# Review of minibinder variants against toxin RelG

The target is the bacterial toxin RelG.

Target sequence: MASYSVLIKTSASKELEAVEPRTVRVRIVSRIQGLSQTPRPHGSQKLAGEEERYRIRQGAYRIVYSVDDERRVVEVVKIGHRRDVYR

Starting binder sequence: PSGLARQLITVAKKLIKALKKIIHKDKDTVNTLIRILRKTIQALNEGDAEEAAAEYYIAKMDYERFIRKYPDKEAIDLHNEMDSIMQDFVKENQ

Backbone model:
């Protein structure tokens, strides 16, 4: 029952830093921190490919992250607004 | 700012200085960490505990990725000190 370490790529930390308003940014941070206990929460969508990558939502934002169960690490790799991701 | 907020500001400034010493390891990451830590300091000075904690946790996640790749004892010790104080600060401000 050990928790996962939650890490973030620098490119994604810049994306998160840029989220406005502050209340939305706080909610996204909280959602990401929850991955430490539940790396595949309800509503998570496994993405195609060789890597264990998932997408979750927080409001209008999408959070893409990878999971390494052996190392017990979650790494957030992309944060984007729904409109920007589907352009 | 409160006593814990002042301690956090002091230790964050020391961590920024320690990170500058290893900026050559990954300039983009260190510049990003310093910017976010400065936002944390700004929020602490303004008494905005929720924003300070949120900014700190963004920095922490990126910092932990960075320091696993490029360990540095001084930065590790300062981060651990900051993290401990932040835990107490969050409890105090609920």
């Amino acid at each position: 029952m050990a928790s996962y370490s939650v890490l973030i790529k620098t490119s994604a930390s810049k994306e998160l830093e840029a989220v406005e308003p502050r209340t939305v940014r706080v909610r996204i941070v909280s959602r990401i921190q929850g991955l430490s206990q539940t790396p595949r929460p309800h509503g998570s969508q496994k993405l195609a490919g060789e890597e264990e990558r998932y997408r979750i939502r927080q409001g209008a934002y999408r959070i893409v992250y990878s999971v390494d169960d052996e190392r017990r690490v979650v790494e957030v790799v992309k944060i984007g607004h729904r409109r920007d991701v589907y352009r | 700012p409160s006593g814990l907020a002042r301690q956090l500001i002091t230790v964050a400034k020391k961590l920024i200085k320690a990170l500058k010493k290893i900026i050559h390891k990954d300039k983009d990451t260190v510049n990003t960490l310093i910017r976010i830590l400065r936002k944390t300091i700004q929020a602490l000075n303004e008494g905005d505990a929720e924003e300070a904690a949120a900014e700190y946790y963004i920095a922490k996640m990126d910092y932990e990725r960075f320091i696993r790749k490029y360990p540095d004892k001084e930065a590790i010790d300062l981060h651990n000190e900051m993290d401990s104080i932040m835990q107490d600060f969050v409890k105090e401000n609920q």

All structures and effects on binding described here are computed predictions, not measurements.

1. When E64G is introduced, the predicted complex is weaker than with the starting design, which remains the reference. Binder Glu64, on helix 3, only grazes target Leu7, as does glycine. The losses are nearby: binder Ile58 no longer rests against target Arg25, nor binder Arg65 against target Leu7. Glycine favors helices poorly and may loosen this one.

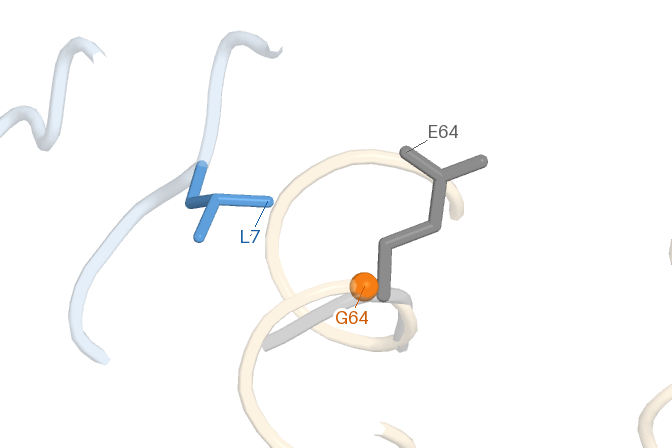
E64G beside target Leu7, with the old side chain in gray, the new residue in orange and the target residue in blue. The close-ups each come from a single predicted structure, whose polar contacts are dashed; the text goes by what most predictions agree on, which may be fewer bonds.

2. When R68E is introduced into the reference, predicted binding is greatly weakened, and the change is dropped. Binder Arg68, on helix 3, hydrogen-bonds to target Ser5 and lies against target Leu7. With glutamate, the binder cannot be placed reliably. Reversing the charge might seem helpful so near target Arg71, but arginine's reach and hydrogen bonding apparently matter more.

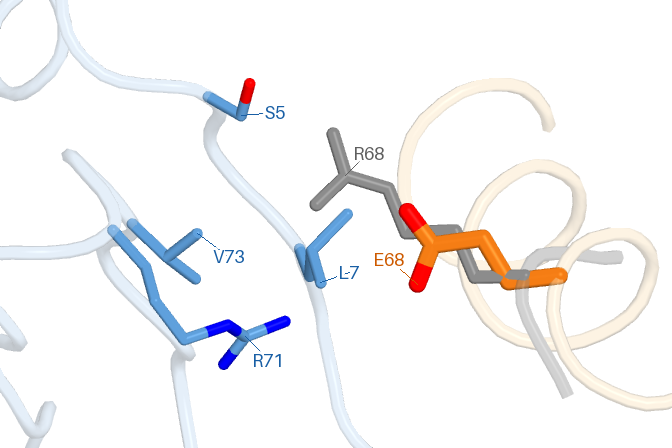
R68E with target Ser5, Leu7, Arg71 and Val73.

3. Checked in silico, E51R looks like a major downgrade, so the reference stands. Binder Glu51, on helix 3, leans on target Arg22 and forms salt bridges with it and target Arg25. The variant has no dependable bound arrangement. A likely cause is repulsion, since the change puts a positive side chain against an already positive patch.

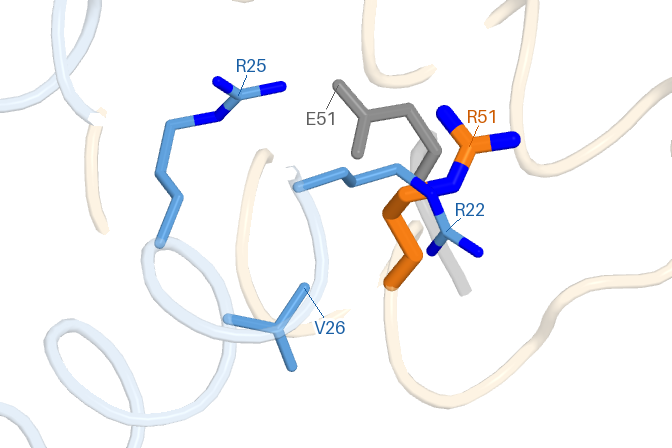
E51R with target Arg22, Arg25 and Val26.

4. A54W on the binder sends predicted binding far below the reference and is not kept. Binder Ala54, on helix 3, lightly touches target Val26 and Val29. With tryptophan there, no convincing complex emerges. The large ring probably cannot fit where the binder and target helices approach closely.

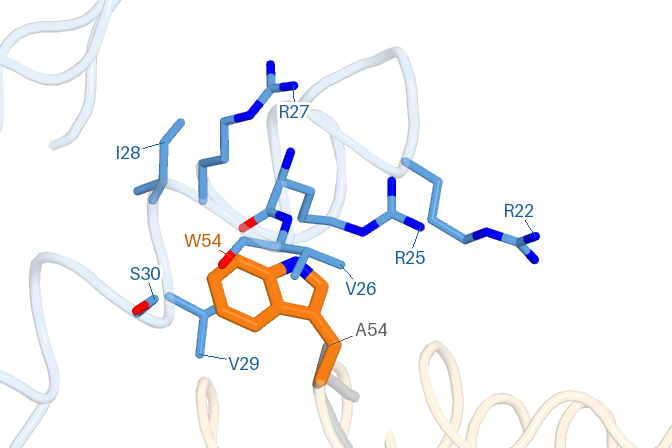
A54W laid onto the reference pose, with target Arg22, Arg25, Val26, Val29 and their neighbors.

5. When I36L, E50V and R65K are introduced together, the modelled complex is much weaker, and none is retained. Binder Leu36, on helix 2, sits against target Glu17, which isoleucine only brushed, and binder Val50, on helix 3, keeps glutamate's contact with target Val26. Further along helix 3, Arg65 lies across target Leu7 and Lys9 and hydrogen-bonds to the target's Ile8 backbone and Thr10; lysine trades all this for a salt bridge with target Glu75. Binder Thr29 and Thr32 also lose hold of target Thr10, and binder Ile58 of target Ser13. The disruption around Thr10 may explain the drop, but no single change can be blamed.

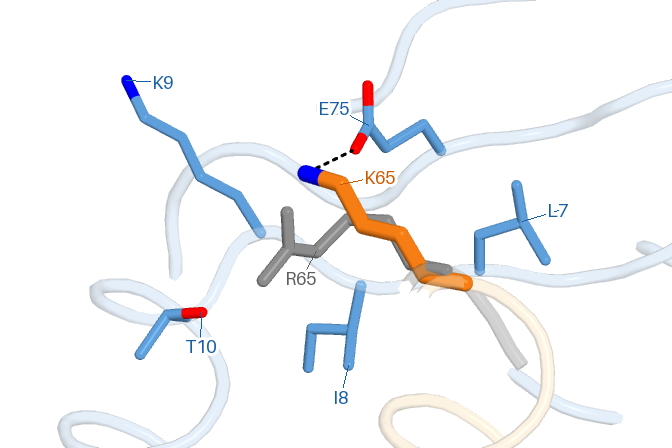
R65K with target Leu7, Ile8, Lys9, Thr10 and Glu75.

6. When E50K is introduced into the reference, predicted binding is improved, and this variant becomes the reference. Binder Glu50 rests on target Val26, whereas lysine hardly reaches it. The gains are elsewhere, as binder Ala54 and Tyr57 settle against target Val29. The change may let helix 3 seat better on this hydrophobic surface, though lysine's own contacts do not explain why.

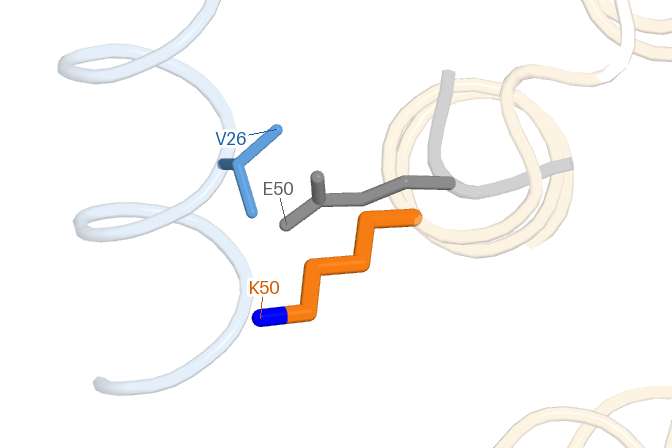
E50K beside target Val26.

7. Checked computationally, K50R looks like a wash, so Lys50 stays. Both side chains are long and positive, and both merely skim target Val26, which fits their similar showing. A salt bridge appears between binder Glu46 and target Arg22 without evident benefit.

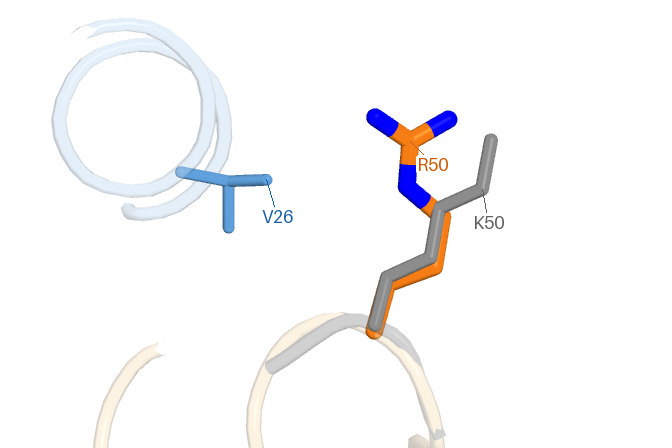
K50R beside target Val26.

8. I36R, K39N and D48E on the binder take predicted binding sharply down from the reference, and all are discarded. Binder Arg36 keeps isoleucine's packing against target Glu17, adding a salt bridge to it and a hydrogen bond to target Ser13. However, the salt bridges from binder Lys39 on helix 2 to target Glu17, and from the binder's loop residue Asp48 to target Arg22, disappear; neither replacement makes a lasting contact. Binder Asp28 also parts from target Lys14, and binder Thr29 and Thr32 from target Thr10. These losses seem to outweigh the local gain, though each change's share is unknown.

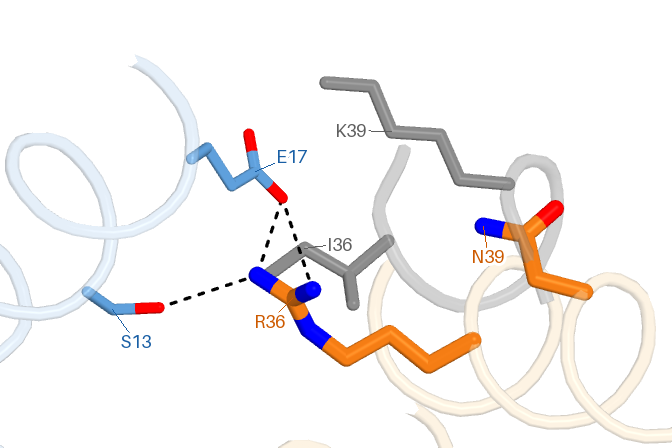
I36R and K39N with target Ser13 and Glu17.

9. When A54K is introduced, the complex is predicted to be far weaker, and alanine stays. In the current reference, binder Ala54 nestles against target Val26 and Val29, while the lysine variant has no trustworthy placement. Lysine brings positive charge near the target's arginines, but tryptophan's similar result suggests that lack of room is the shared problem.

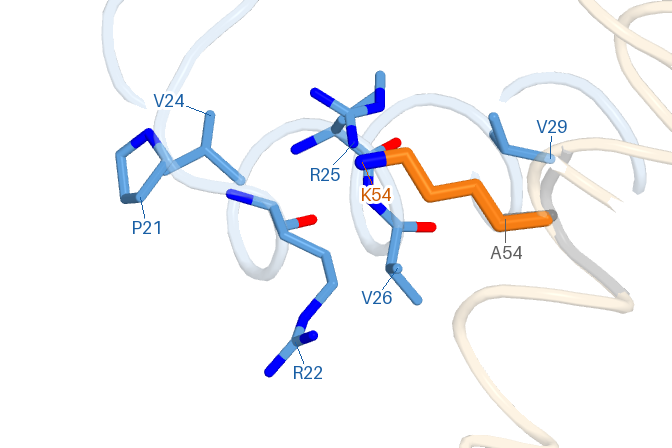
A54K laid onto the reference pose, with target Arg22, Arg25, Val26, Val29 and their neighbors.

10. When E51V, M61R and R65H are introduced into the reference, expected binding is severely weakened, and the set is rejected. How this variant would dock is uncertain. In the reference, binder Glu51 engages target Arg22 and Arg25, and binder Arg65 spans target Leu7 to Thr10. Between them on helix 3, Met61 fits against target Val6, Leu7, Ile8 and Ile32, with a backbone-to-backbone hydrogen bond to Ile8. Placing a charge in that hydrophobic patch is plausibly costly, but M61R is not tested alone.

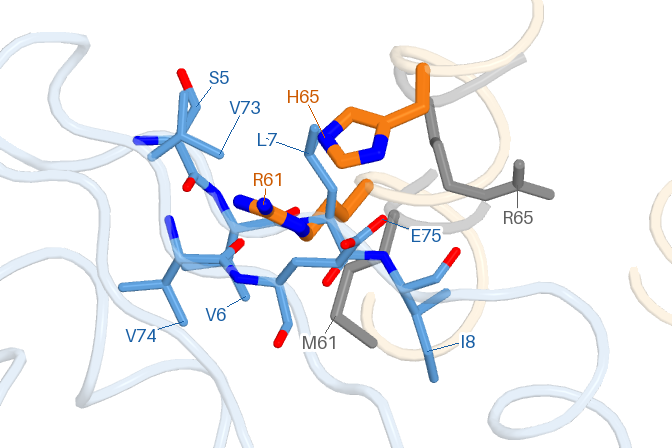
M61R and R65H laid onto the reference pose, with target Ser5 to Ile8 and Val73 to Glu75.

11. Checked in silico, the combination of H24G, T32A and Y57G looks like a steep downgrade, leaving the reference in place. Binder His24, on helix 1, has no persistent target contact, while binder Thr32 meets target Thr10 and binder Tyr57 covers target Val29 and Gln33. The variant yields no reliable complex. Smaller side chains remove packing surface, and the glycines may destabilize their helices; these effects cannot be separated here.

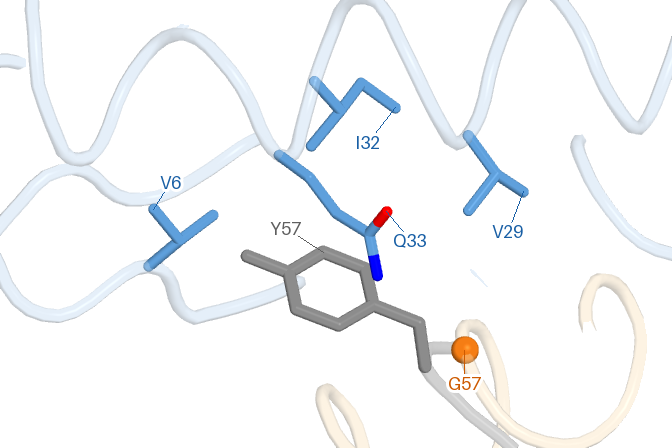
Y57G with target Val6, Val29, Ile32 and Gln33.

12. E64I on the binder leaves predicted binding about level with the reference and is not adopted. Isoleucine packs against target Leu7, which glutamate only grazes, and binder Glu46 pairs with target Arg22. Meanwhile binder Arg68 loses its own packing on Leu7, so the new hydrophobic contact may simply replace an existing one.

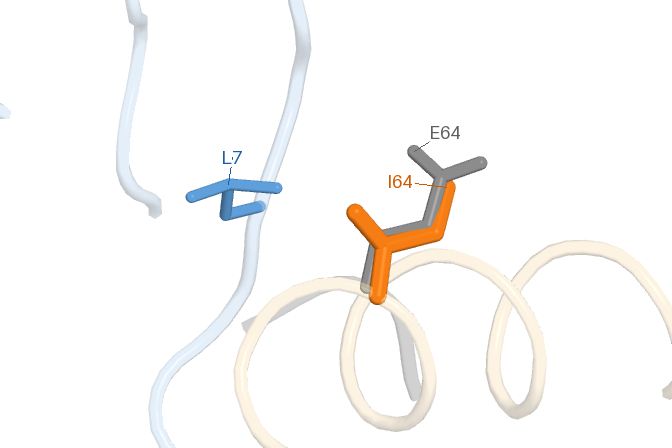
E64I beside target Leu7.

13. When E51L is introduced, the predicted complex is tighter, and the reference now carries both E50K and E51L. Binder Leu51 gives up glutamate's salt bridge with target Arg25 but still lies against target Arg22, which gains a salt bridge from binder Glu46. That pairing also appears in steps 7 and 12 without benefit, so it is unlikely to be the whole explanation. Leucine may suit the hydrocarbon stem of Arg22. Read with step 3, this suggests that position 51 needs no negative charge but tolerates a positive one poorly.

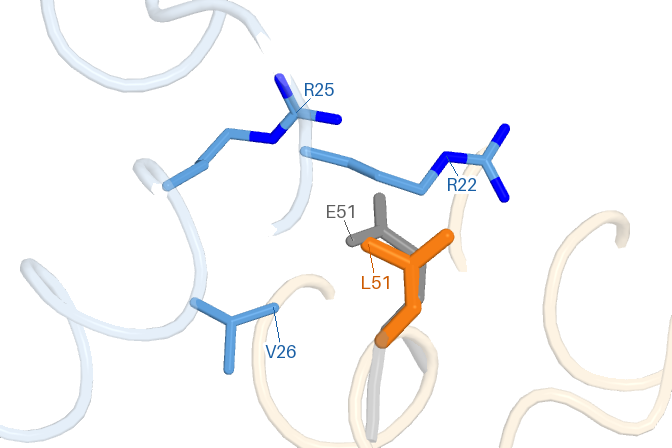
E51L with target Arg22, Arg25 and Val26.

14. When T29L is introduced into the reference, modelled binding is weakened, so threonine is retained. Binder Thr29, on helix 2, hydrogen-bonds to target Thr10; leucine has no hydroxyl and scarcely touches it. Binder Asp62 also loses its hydrogen bond and packing with Thr10, and binder Met61 its backbone hydrogen bond to target Ile8. A small polar side chain appears to suit this spot better than a larger hydrophobic one.

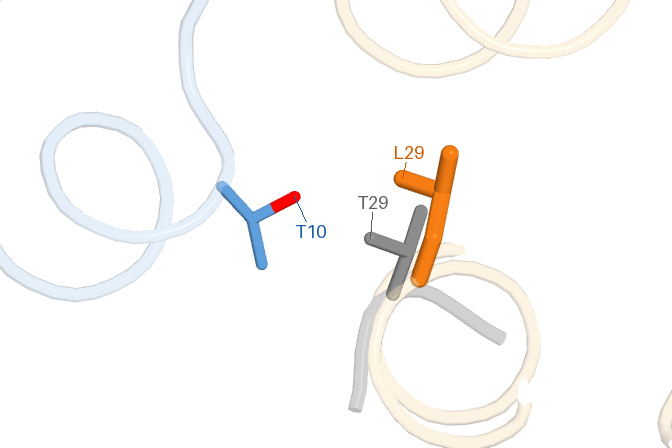
T29L beside target Thr10.

15. Checked computationally, R65S looks about even with the reference, which keeps Arg65. Binder Ser65 preserves the hydrogen bond to the backbone of target Ile8 but gives up arginine's contacts with target Leu7, Lys9 and Thr10. That bond, absent with lysine in step 5, may be the part that counts. Binder Arg68 also comes near the like charge of target Arg71. Binder Met61 and Asp62 lose the same contacts as in step 14, here at no clear cost, hinting that Thr29's own hydrogen bond matters in that step.

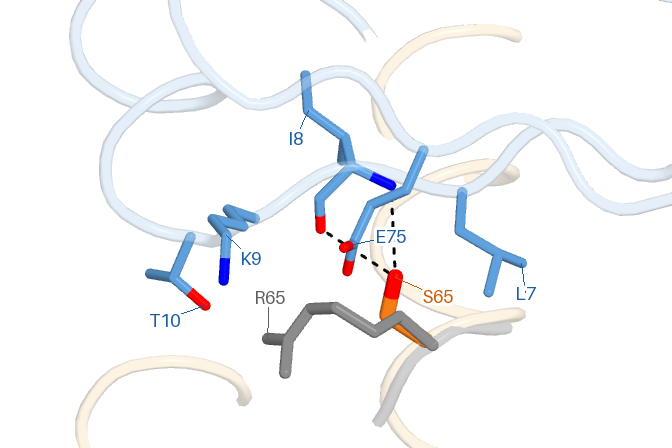
R65S with target Leu7, Ile8, Lys9, Thr10 and Glu75.

16. R35K, Y56F and Y63F on the binder move predicted binding up from the reference, and all are carried forward. Binder Arg35, on helix 2, forms a salt bridge with target Glu17, whereas lysine makes no sustained contact. Binder positions 56 and 63, on helix 3, have no regular target partner as either tyrosine or phenylalanine, and binder Glu55 now sits near the like-charged target Glu17. These contacts do not explain the gain. Better packing within the binder is possible, but no individual change can take the credit.

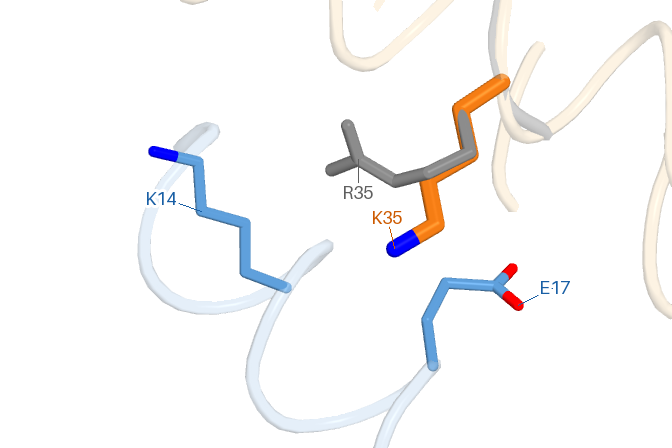
R35K with target Lys14 and Glu17.

The best design overall is the one from step 16. It carries R35K, E50K, E51L, Y56F and Y63F, has a confidently modelled interface, and is predicted to bind far better than the start.

Final binder sequence: PSGLARQLITVAKKLIKALKKIIHKDKDTVNTLIKILRKTIQALNEGDAKLAAAEFYIAKMDFERFIRKYPDKEAIDLHNEMDSIMQDFVKENQ

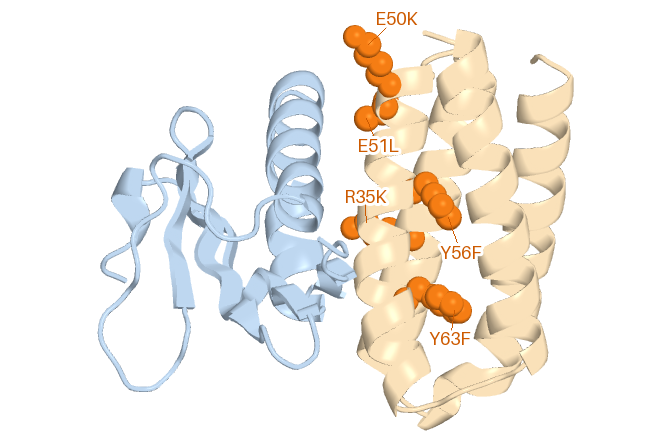
The whole final complex, with the target in pale blue, the binder in pale orange and the side chains that differ from the start as orange spheres.

Against RelG, the predictions favor a binder whose helix 3 lays a hydrophobic face across the target's helices and adjoining strand. Binder position 54 should stay small, like alanine, against target Val26 and Val29. Larger side chains fill out the face: binder Tyr57 on target Val29 and Gln33, binder Ile58 on target Ser13, Leu16, Arg25 and Val29, and binder Met61 on target Val6 to Ile8 and Ile32, although none of these is varied alone. At binder position 51, leucine is favored against target Arg22, and at position 50 lysine does better than glutamate, with arginine about equal to lysine.

Around that face, the predictions favor keeping the hydrogen bonds from binder Thr29 to target Thr10 and from binder Arg68 to target Ser5. Binder position 65 accepts arginine or serine, both of which bond to the backbone of target Ile8, and binder Asp62 supplies a polar partner for target Thr10 and Ser13. The final model also pairs binder Asp28 with target Lys14, binder Lys39 with target Glu17, binder Glu46 and Asp48 with target Arg22, and binder Glu55 with target Arg25, though an extra salt bridge does not reliably help. Binder Lys35, Phe56 and Phe63 are supported only as a set.

On the binder, the predictions argue against bulk at position 54, positive charge at 51, negative charge at 68, a large hydrophobic residue at 29 and glycine within helix 3.